The target is the bacterial small ribosomal subunit protein bS6.

Target sequence: MPIYESIFVCPPDLSTEELEELARKFEKIITQGQGKVISCNKLGRRKLGYEIKGYKEGFMYCLNFNSPPTLIAELEKNYRVTDKVIRHLIVKVDKKKLKEEKATSEESKDEEGKESPTSDV

Starting nanobody, numbered sequentially like the target: QVQLVESGGGSVQAGGSLRLSCAASGYTDSIIATAWFRQAPGKGDERVAVIYSDFGYTNYADSVKGRFTISQDNAKNTVYLQMNSLKPEDTALYYCASLTRTSGDLTYENWGQGTQVTVSS

Structure prediction before any mutation:
Amino acid sequence: MPIYESIFVCPPDLSTEELEELARKFEKIITQGQGKVISCNKLGRRKLGYEIKGYKEGFMYCLNFNSPPTLIAELEKNYRVTDKVIRHLIVKVDKKKLKEEKATSEESKDEEGKESPTSDV
Amino acid sequence: QVQLVESGGGSVQAGGSLRLSCAASGYTDSIIATAWFRQAPGKGDERVAVIYSDFGYTNYADSVKGRFTISQDNAKNTVYLQMNSLKPEDTALYYCASLTRTSGDLTYENWGQGTQVTVSS
């Protein structure tokens, strides 16, 4: 399964409990969509590079997880409809290229264990 | 839409330092994140560092943590990788990639051609 990295930003006036509830909500969406949370890093209150929805600061979280690609649309939809998320991003953590060079060479993951006896990441 | 050009590679002895540059041109306001990847001979690609432009968040592969530093230049459109305490295992083709907000698939879309780093003992 691909590895994804997701950052979401919340308003600076949310309580710790509210922030933790949001993080748990998104982790649950991931696990219910057949994903697996690798980590949820609390990045704290940070200045934003520019104003977002009237905020110059926000609380930031970074989720790293494995999931089927089909989950990503659901997670993104949940970010979009959550008013307490003022910005979000989901990035596939890819190896190089992978668009330009034989983009199909790693696509056959269901055979990866068969071939290279070993490491297939 | 975005073009990336790496520079700063070369040969150094173990324990030495190099600074790589990733200069971006074109539609650079769309860049959300820039990452450095490397491909060592006979090995797969590894993301060694990432910087998110809007958030200032950085992350590193365990293999380089504490030795490499990613930063972005206030002169704009250039991301650096400062590589200290270099080891022969760091020998690789280093290339940068960017994620833009115009990407519909949330993947690194723009890739540089790479710059060779060779570390000799």

All structures and binding effects described here are inferred by computation, and none has been observed in an experiment.

What does L106Y, in the binder's CDR3, do to the starting design?

Prediction: The mutant is superior by the score and becomes the reference, the design to beat. L106 makes a backbone hydrogen bond with target K92. In a shifted pose, tyrosine keeps that bond and also reaches the target's helical I72 and E76 and strand residue I90, probably because its larger ring spans helix and sheet. Binder Y52 gains target V91, while binder W111 leaves target L98.

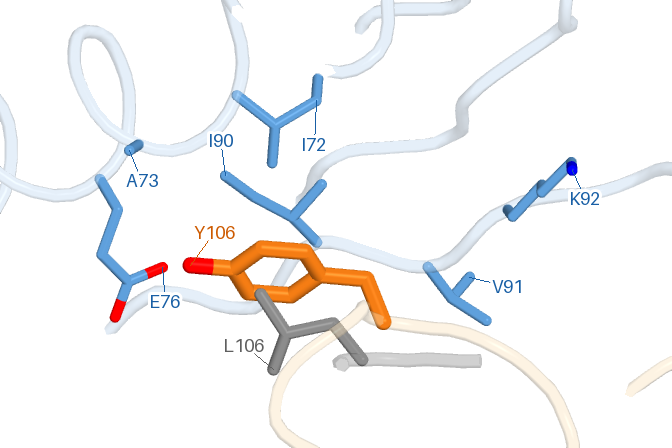
L106Y near target I72, E76, I90 and K92, with the old side chain gray, the new one orange and the target's residues blue. The close-ups each come from a single predicted structure, whose polar contacts are dashed; only those that persist from model to model count as bonds in the text.

How does Y57M, in CDR2, compare?

Prediction: The score is essentially unchanged, so the reference stays. Y57 lies against target I7, L43 and C62. Methionine keeps these neighbors and adds M60 as the pose moves, suggesting that a flexible nonpolar chain can replace the ring on this hydrophobic patch.

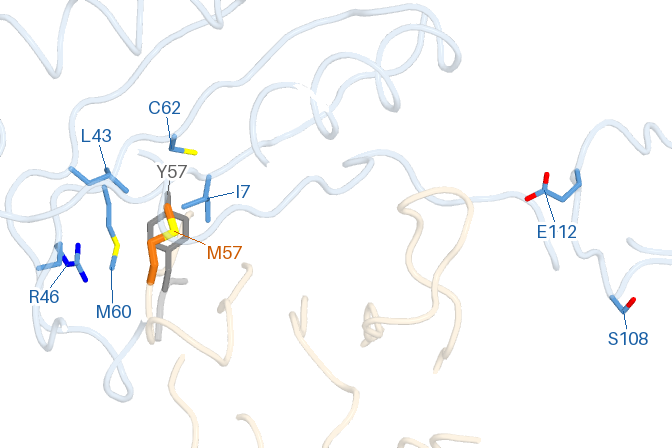
Y57M with target I7, L43, M60 and C62.

What happens with V50R, also in CDR2?

Prediction: The calculation strongly disfavors it. V50 only grazes target E5. Arginine could in principle pair with that acid, but no reliable pose emerges, perhaps because there is little room for so long a side chain.

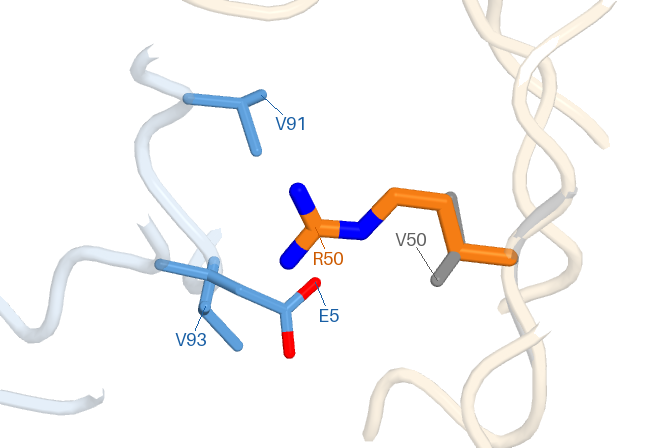
V50R with target E5, V91 and V93.

How does the CDR2 pair F55D/N59S fare?

Prediction: This mutant is far inferior by the score and has no dependable pose. F55 sits among target I7, V9, M60, R87 and L89, while N59 hydrogen-bonds to target E5. Aspartate brings charge to a largely oily site and serine may be too short for the bond, so either swap could be responsible.

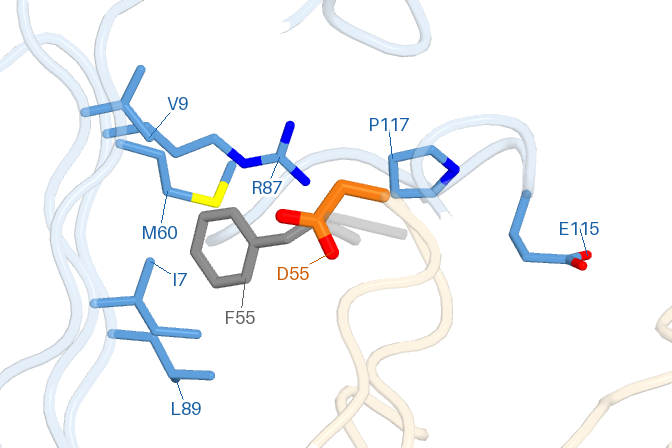
F55D with target I7, V9, M60, R87 and L89.

What about G56A/L99Q, spanning CDR2 and CDR3?

Prediction: The pair is disfavored by the calculation. The pose shifts, and alanine brushes target R46 where glycine had no stable contact. Glutamine still meets target V91, as leucine did. Lost backbone freedom or a polar group against valine might explain the decline, but the two cannot be separated.

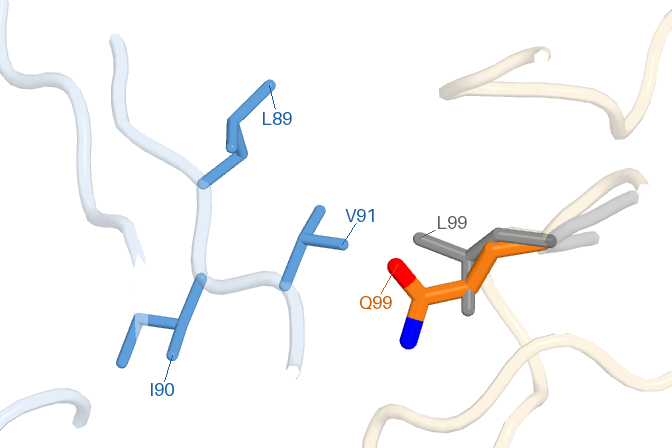
L99Q with target L89, I90 and V91.

Where does Y57R leave the design?

Prediction: It is much inferior by the score, and no pose can be trusted. The patch of target I7, L43 and C62 accepts tyrosine or methionine, so arginine's charge is the likely problem.

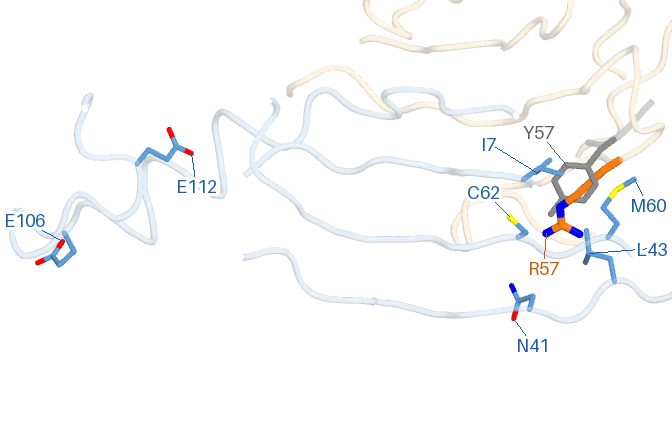
Y57R with target I7, L43, M60 and C62.

What comes of F55Y/T107E, in CDR2 and CDR3?

Prediction: The calculation favors this mutant, which becomes the reference. Y55 retains phenylalanine's contacts and adds a hydrogen bond to the backbone of target H88. T107 simply rested against target K92, whereas glutamate forms a salt bridge with it and also reaches K96, a sensible match for these lysines. The pose shifts, and binder G56 gains a backbone hydrogen bond to target R46. Neither swap can claim the gain alone.

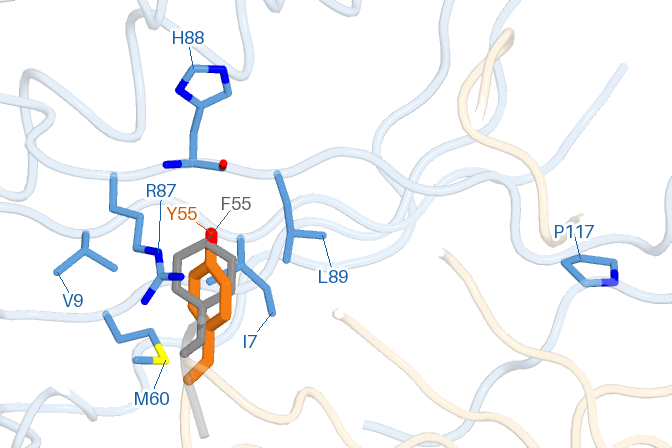
F55Y with target I7, V9, M60, R87, H88 and L89.

How does CDR2 respond to V50I/Y57F?

Prediction: The score marks the pair as greatly inferior. I50 lightly touches target V91 as well as E5, and F57 keeps tyrosine's partners. However, the pose shifts: binder Y52 stops leaning on target E5, and binder D54 and G56 lose backbone hydrogen bonds to target R87 and R46. Binder Y108 gains a bond to the target K92 backbone, but binder R101 approaches the like charge of target R87. Since methionine was tolerated at 57 without a hydroxyl, crowding at 50 is plausible, though unproven.

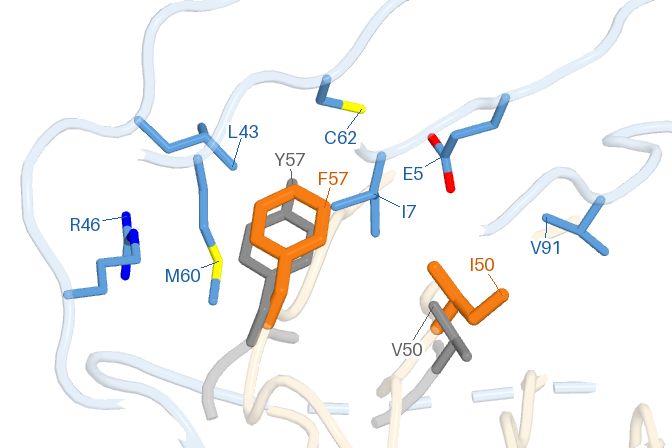
V50I/Y57F with target E5, I7, L43, C62 and V91.

What is the effect of S53P, in CDR2?

Prediction: Proline is favored by the calculation and joins the reference. Serine had no persistent contact, proline only skims target G49, and the shifted pose costs binder D54 its backbone hydrogen bond to target R87. The contacts do not explain the gain; proline may stiffen the loop in a useful shape.

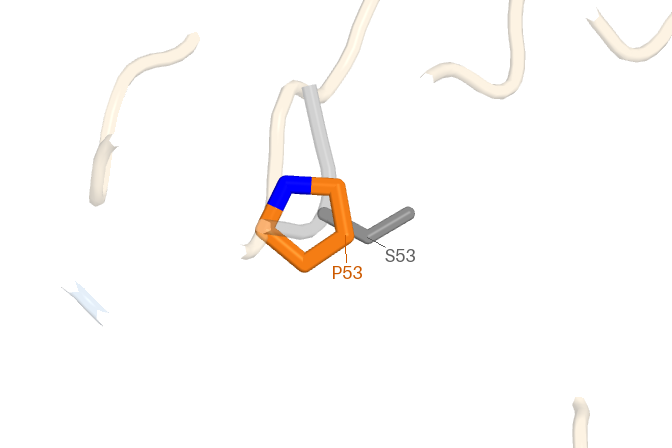
S53P, with no target residue close enough to be drawn.

How does Y52I, one position earlier, turn out?

Prediction: By the score it is far inferior. Y52 hydrogen-bonds to target E5 and covers I7, L89 and V91, while isoleucine retains only L89. Binder Y57 picks up a bond to E5 and binder Y55 settles against target H88, but these apparently cannot replace tyrosine's combination of a broad ring and a polar tip.

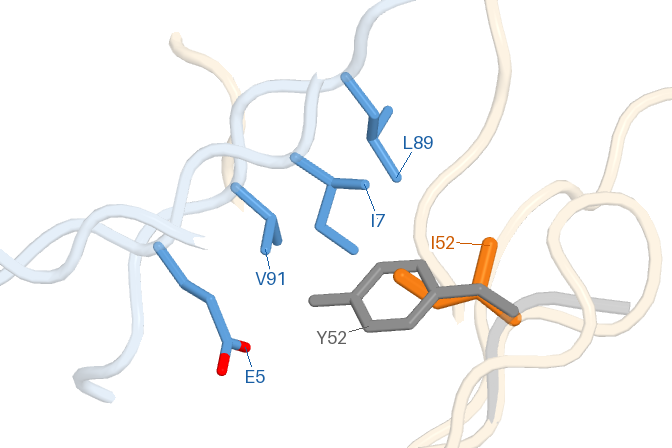
Y52I with target E5, I7, L89 and V91.

What follows from Y52M/Y55K?

Prediction: The mutant is heavily disfavored by the calculation, with no credible pose. Both rings covered the target's sheet around I7 and L89. Methionine cannot reproduce the hydroxyl's bond to target E5, and lysine puts a positive charge near target R87; either or both may matter.

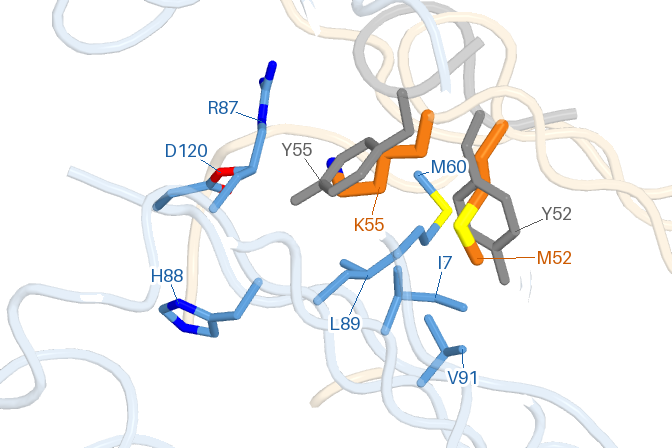
Y52M/Y55K with target I7, M60, R87, L89 and V91.

How does D54E, in CDR2, measure up?

Prediction: It is level with the reference by the score and is not kept. The longer acid preserves the backbone hydrogen bond to target G49 and the contact with target Y50, but trades the salt bridge with target R87 for a hydrogen bond to Y50. The exchange seems roughly even.

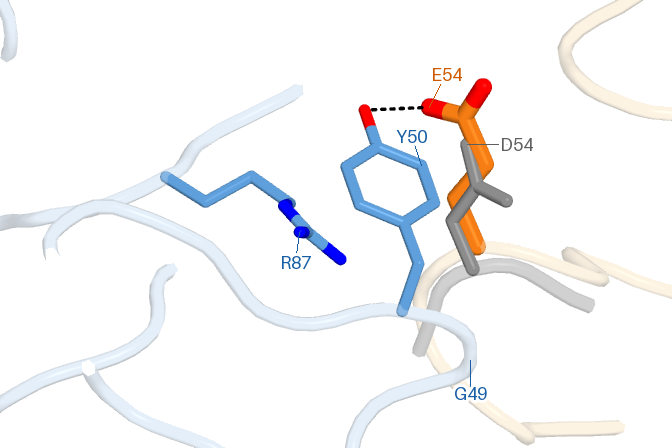
D54E with target G49, Y50 and R87.

What does L99F bring to CDR3?

Prediction: The calculation has no clear preference, and leucine stays. Phenylalanine adds target L89 to the existing V91 contact. As the pose adjusts, binder I32 also meets L89, but binder Y52 loses V91, so the extra bulk may merely redistribute the packing.

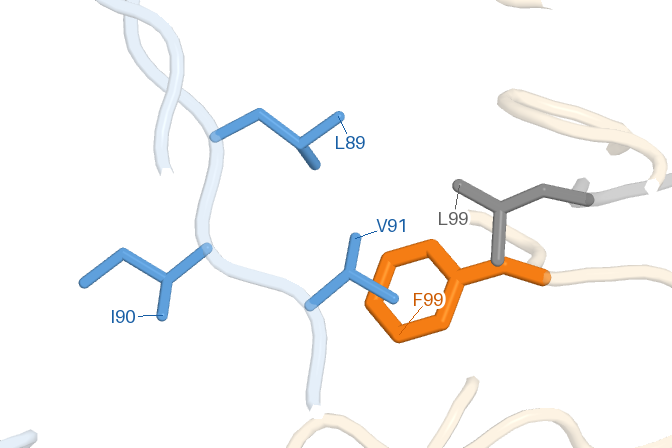
L99F with target L89, I90 and V91.

And what of E109F, further along CDR3?

Prediction: It is sharply disfavored by the calculation and yields no convincing pose. E109 has no lasting target contact, so contacts offer no explanation. An acid here may support the loop's shape or the binder's charge balance.

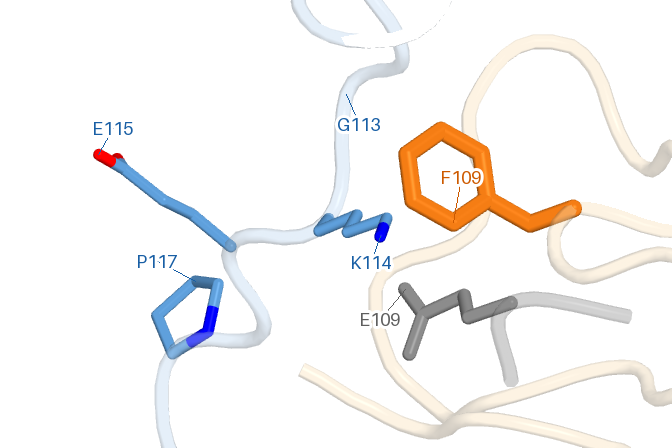
E109F with target G113, K114, E115 and P117.

How do D54E/Y55F perform together?

Prediction: The score shows little difference, and the reference stands. In this shifted pose, E54 keeps aspartate's partners, including the salt bridge to target R87. F55 gives up the hydrogen bond to the target H88 backbone but lies against that residue instead, and binder I32 gains target L89. The hydroxyl at 55 looks dispensable.

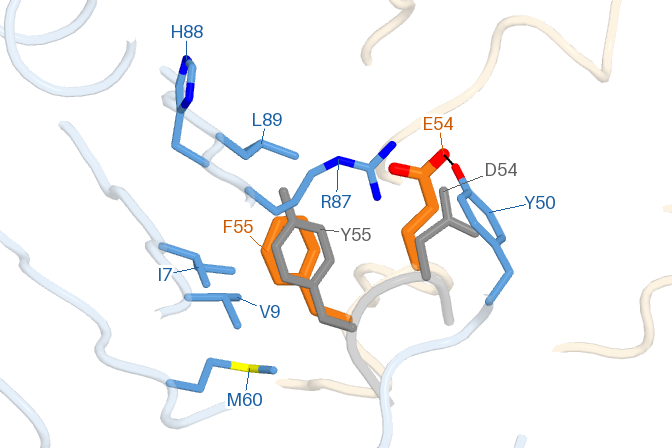
D54E/Y55F with target Y50, M60, R87, H88 and L89.

What results from Y55F/E109D?

Prediction: This mutant is superior by the score and takes over as the reference. F55 again exchanges its hydrogen bond for packing against target H88, and binder I32 again meets target L89. D109, like glutamate, makes no stable target contact. Y55F gave no gain alongside D54E, which hints at an indirect role for the shorter acid at 109, but neither swap is tested alone.

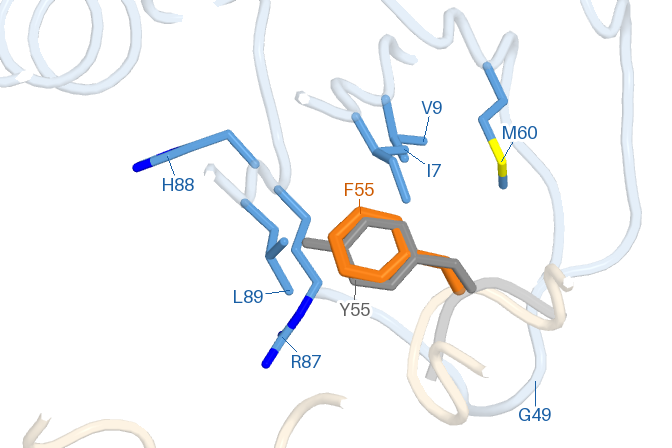
Y55F with target I7, V9, M60, R87, H88 and L89.

How does Y52D fare?

Prediction: The calculation disfavors it by a wide margin and finds no reliable pose. Aspartate removes the ring that covers target I7, L89 and V91 and probably sets a negative charge against target E5, tyrosine's hydrogen-bond partner.

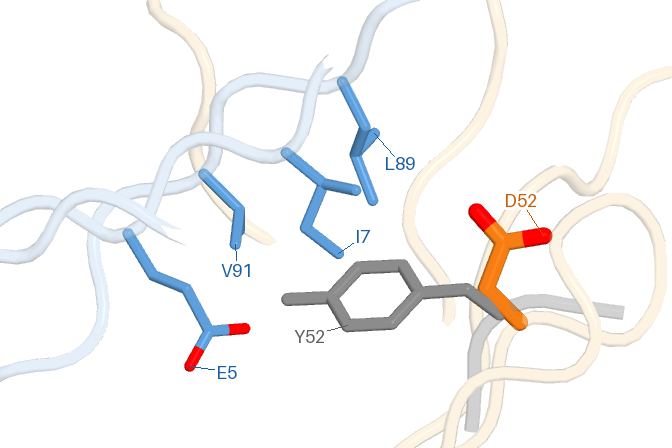
Y52D with target E5, I7, L89 and V91.

The best design overall carries S53P/L106Y/T107E/E109D, with position 55 back at its original phenylalanine. It is far superior to the start by the score, and its interface is predicted with confidence.

Final sequence: QVQLVESGGGSVQAGGSLRLSCAASGYTDSIIATAWFRQAPGKGDERVAVIYPDFGYTNYADSVKGRFTISQDNAKNTVYLQMNSLKPEDTALYYCASLTRTSGDYEYDNWGQGTQVTVSS

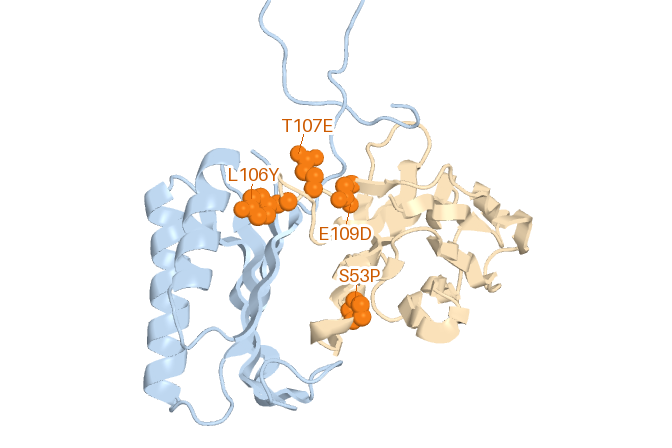
The final complex, with the target pale blue, the binder pale orange and side chains that differ from the start as orange spheres.

The predictions favor a binder that covers the target's hydrophobic sheet and pairs with the charges around it. In CDR2, they favor tyrosine at 52 to bridge target E5 and the I7/L89/V91 surface, phenylalanine or tyrosine at 55 near target V9, M60 and R87, and tyrosine or methionine at 57 against target L43 and C62. Proline suits 53, and either acid suits 54 beside target Y50 and R87. Binder R47 and N59 supply further partners for target E5, and binder D45 pairs with target K95.

In CDR3, the calculation favors tyrosine at 106, which reaches the target's helix and in the final model hydrogen-bonds to its E76. Leucine or phenylalanine fits at 99 over target V91. Glutamate at 107, facing target K92, and aspartate at 109 both belong to favored mutants, though each arrived with another swap.

The predictions argue against replacing Y52, putting arginine at 50 or 57, or placing phenylalanine at 109. On the weaker evidence of paired swaps, they also discourage charge at 55, even modest extra bulk at 50, and alanine at 56 together with glutamine at 99.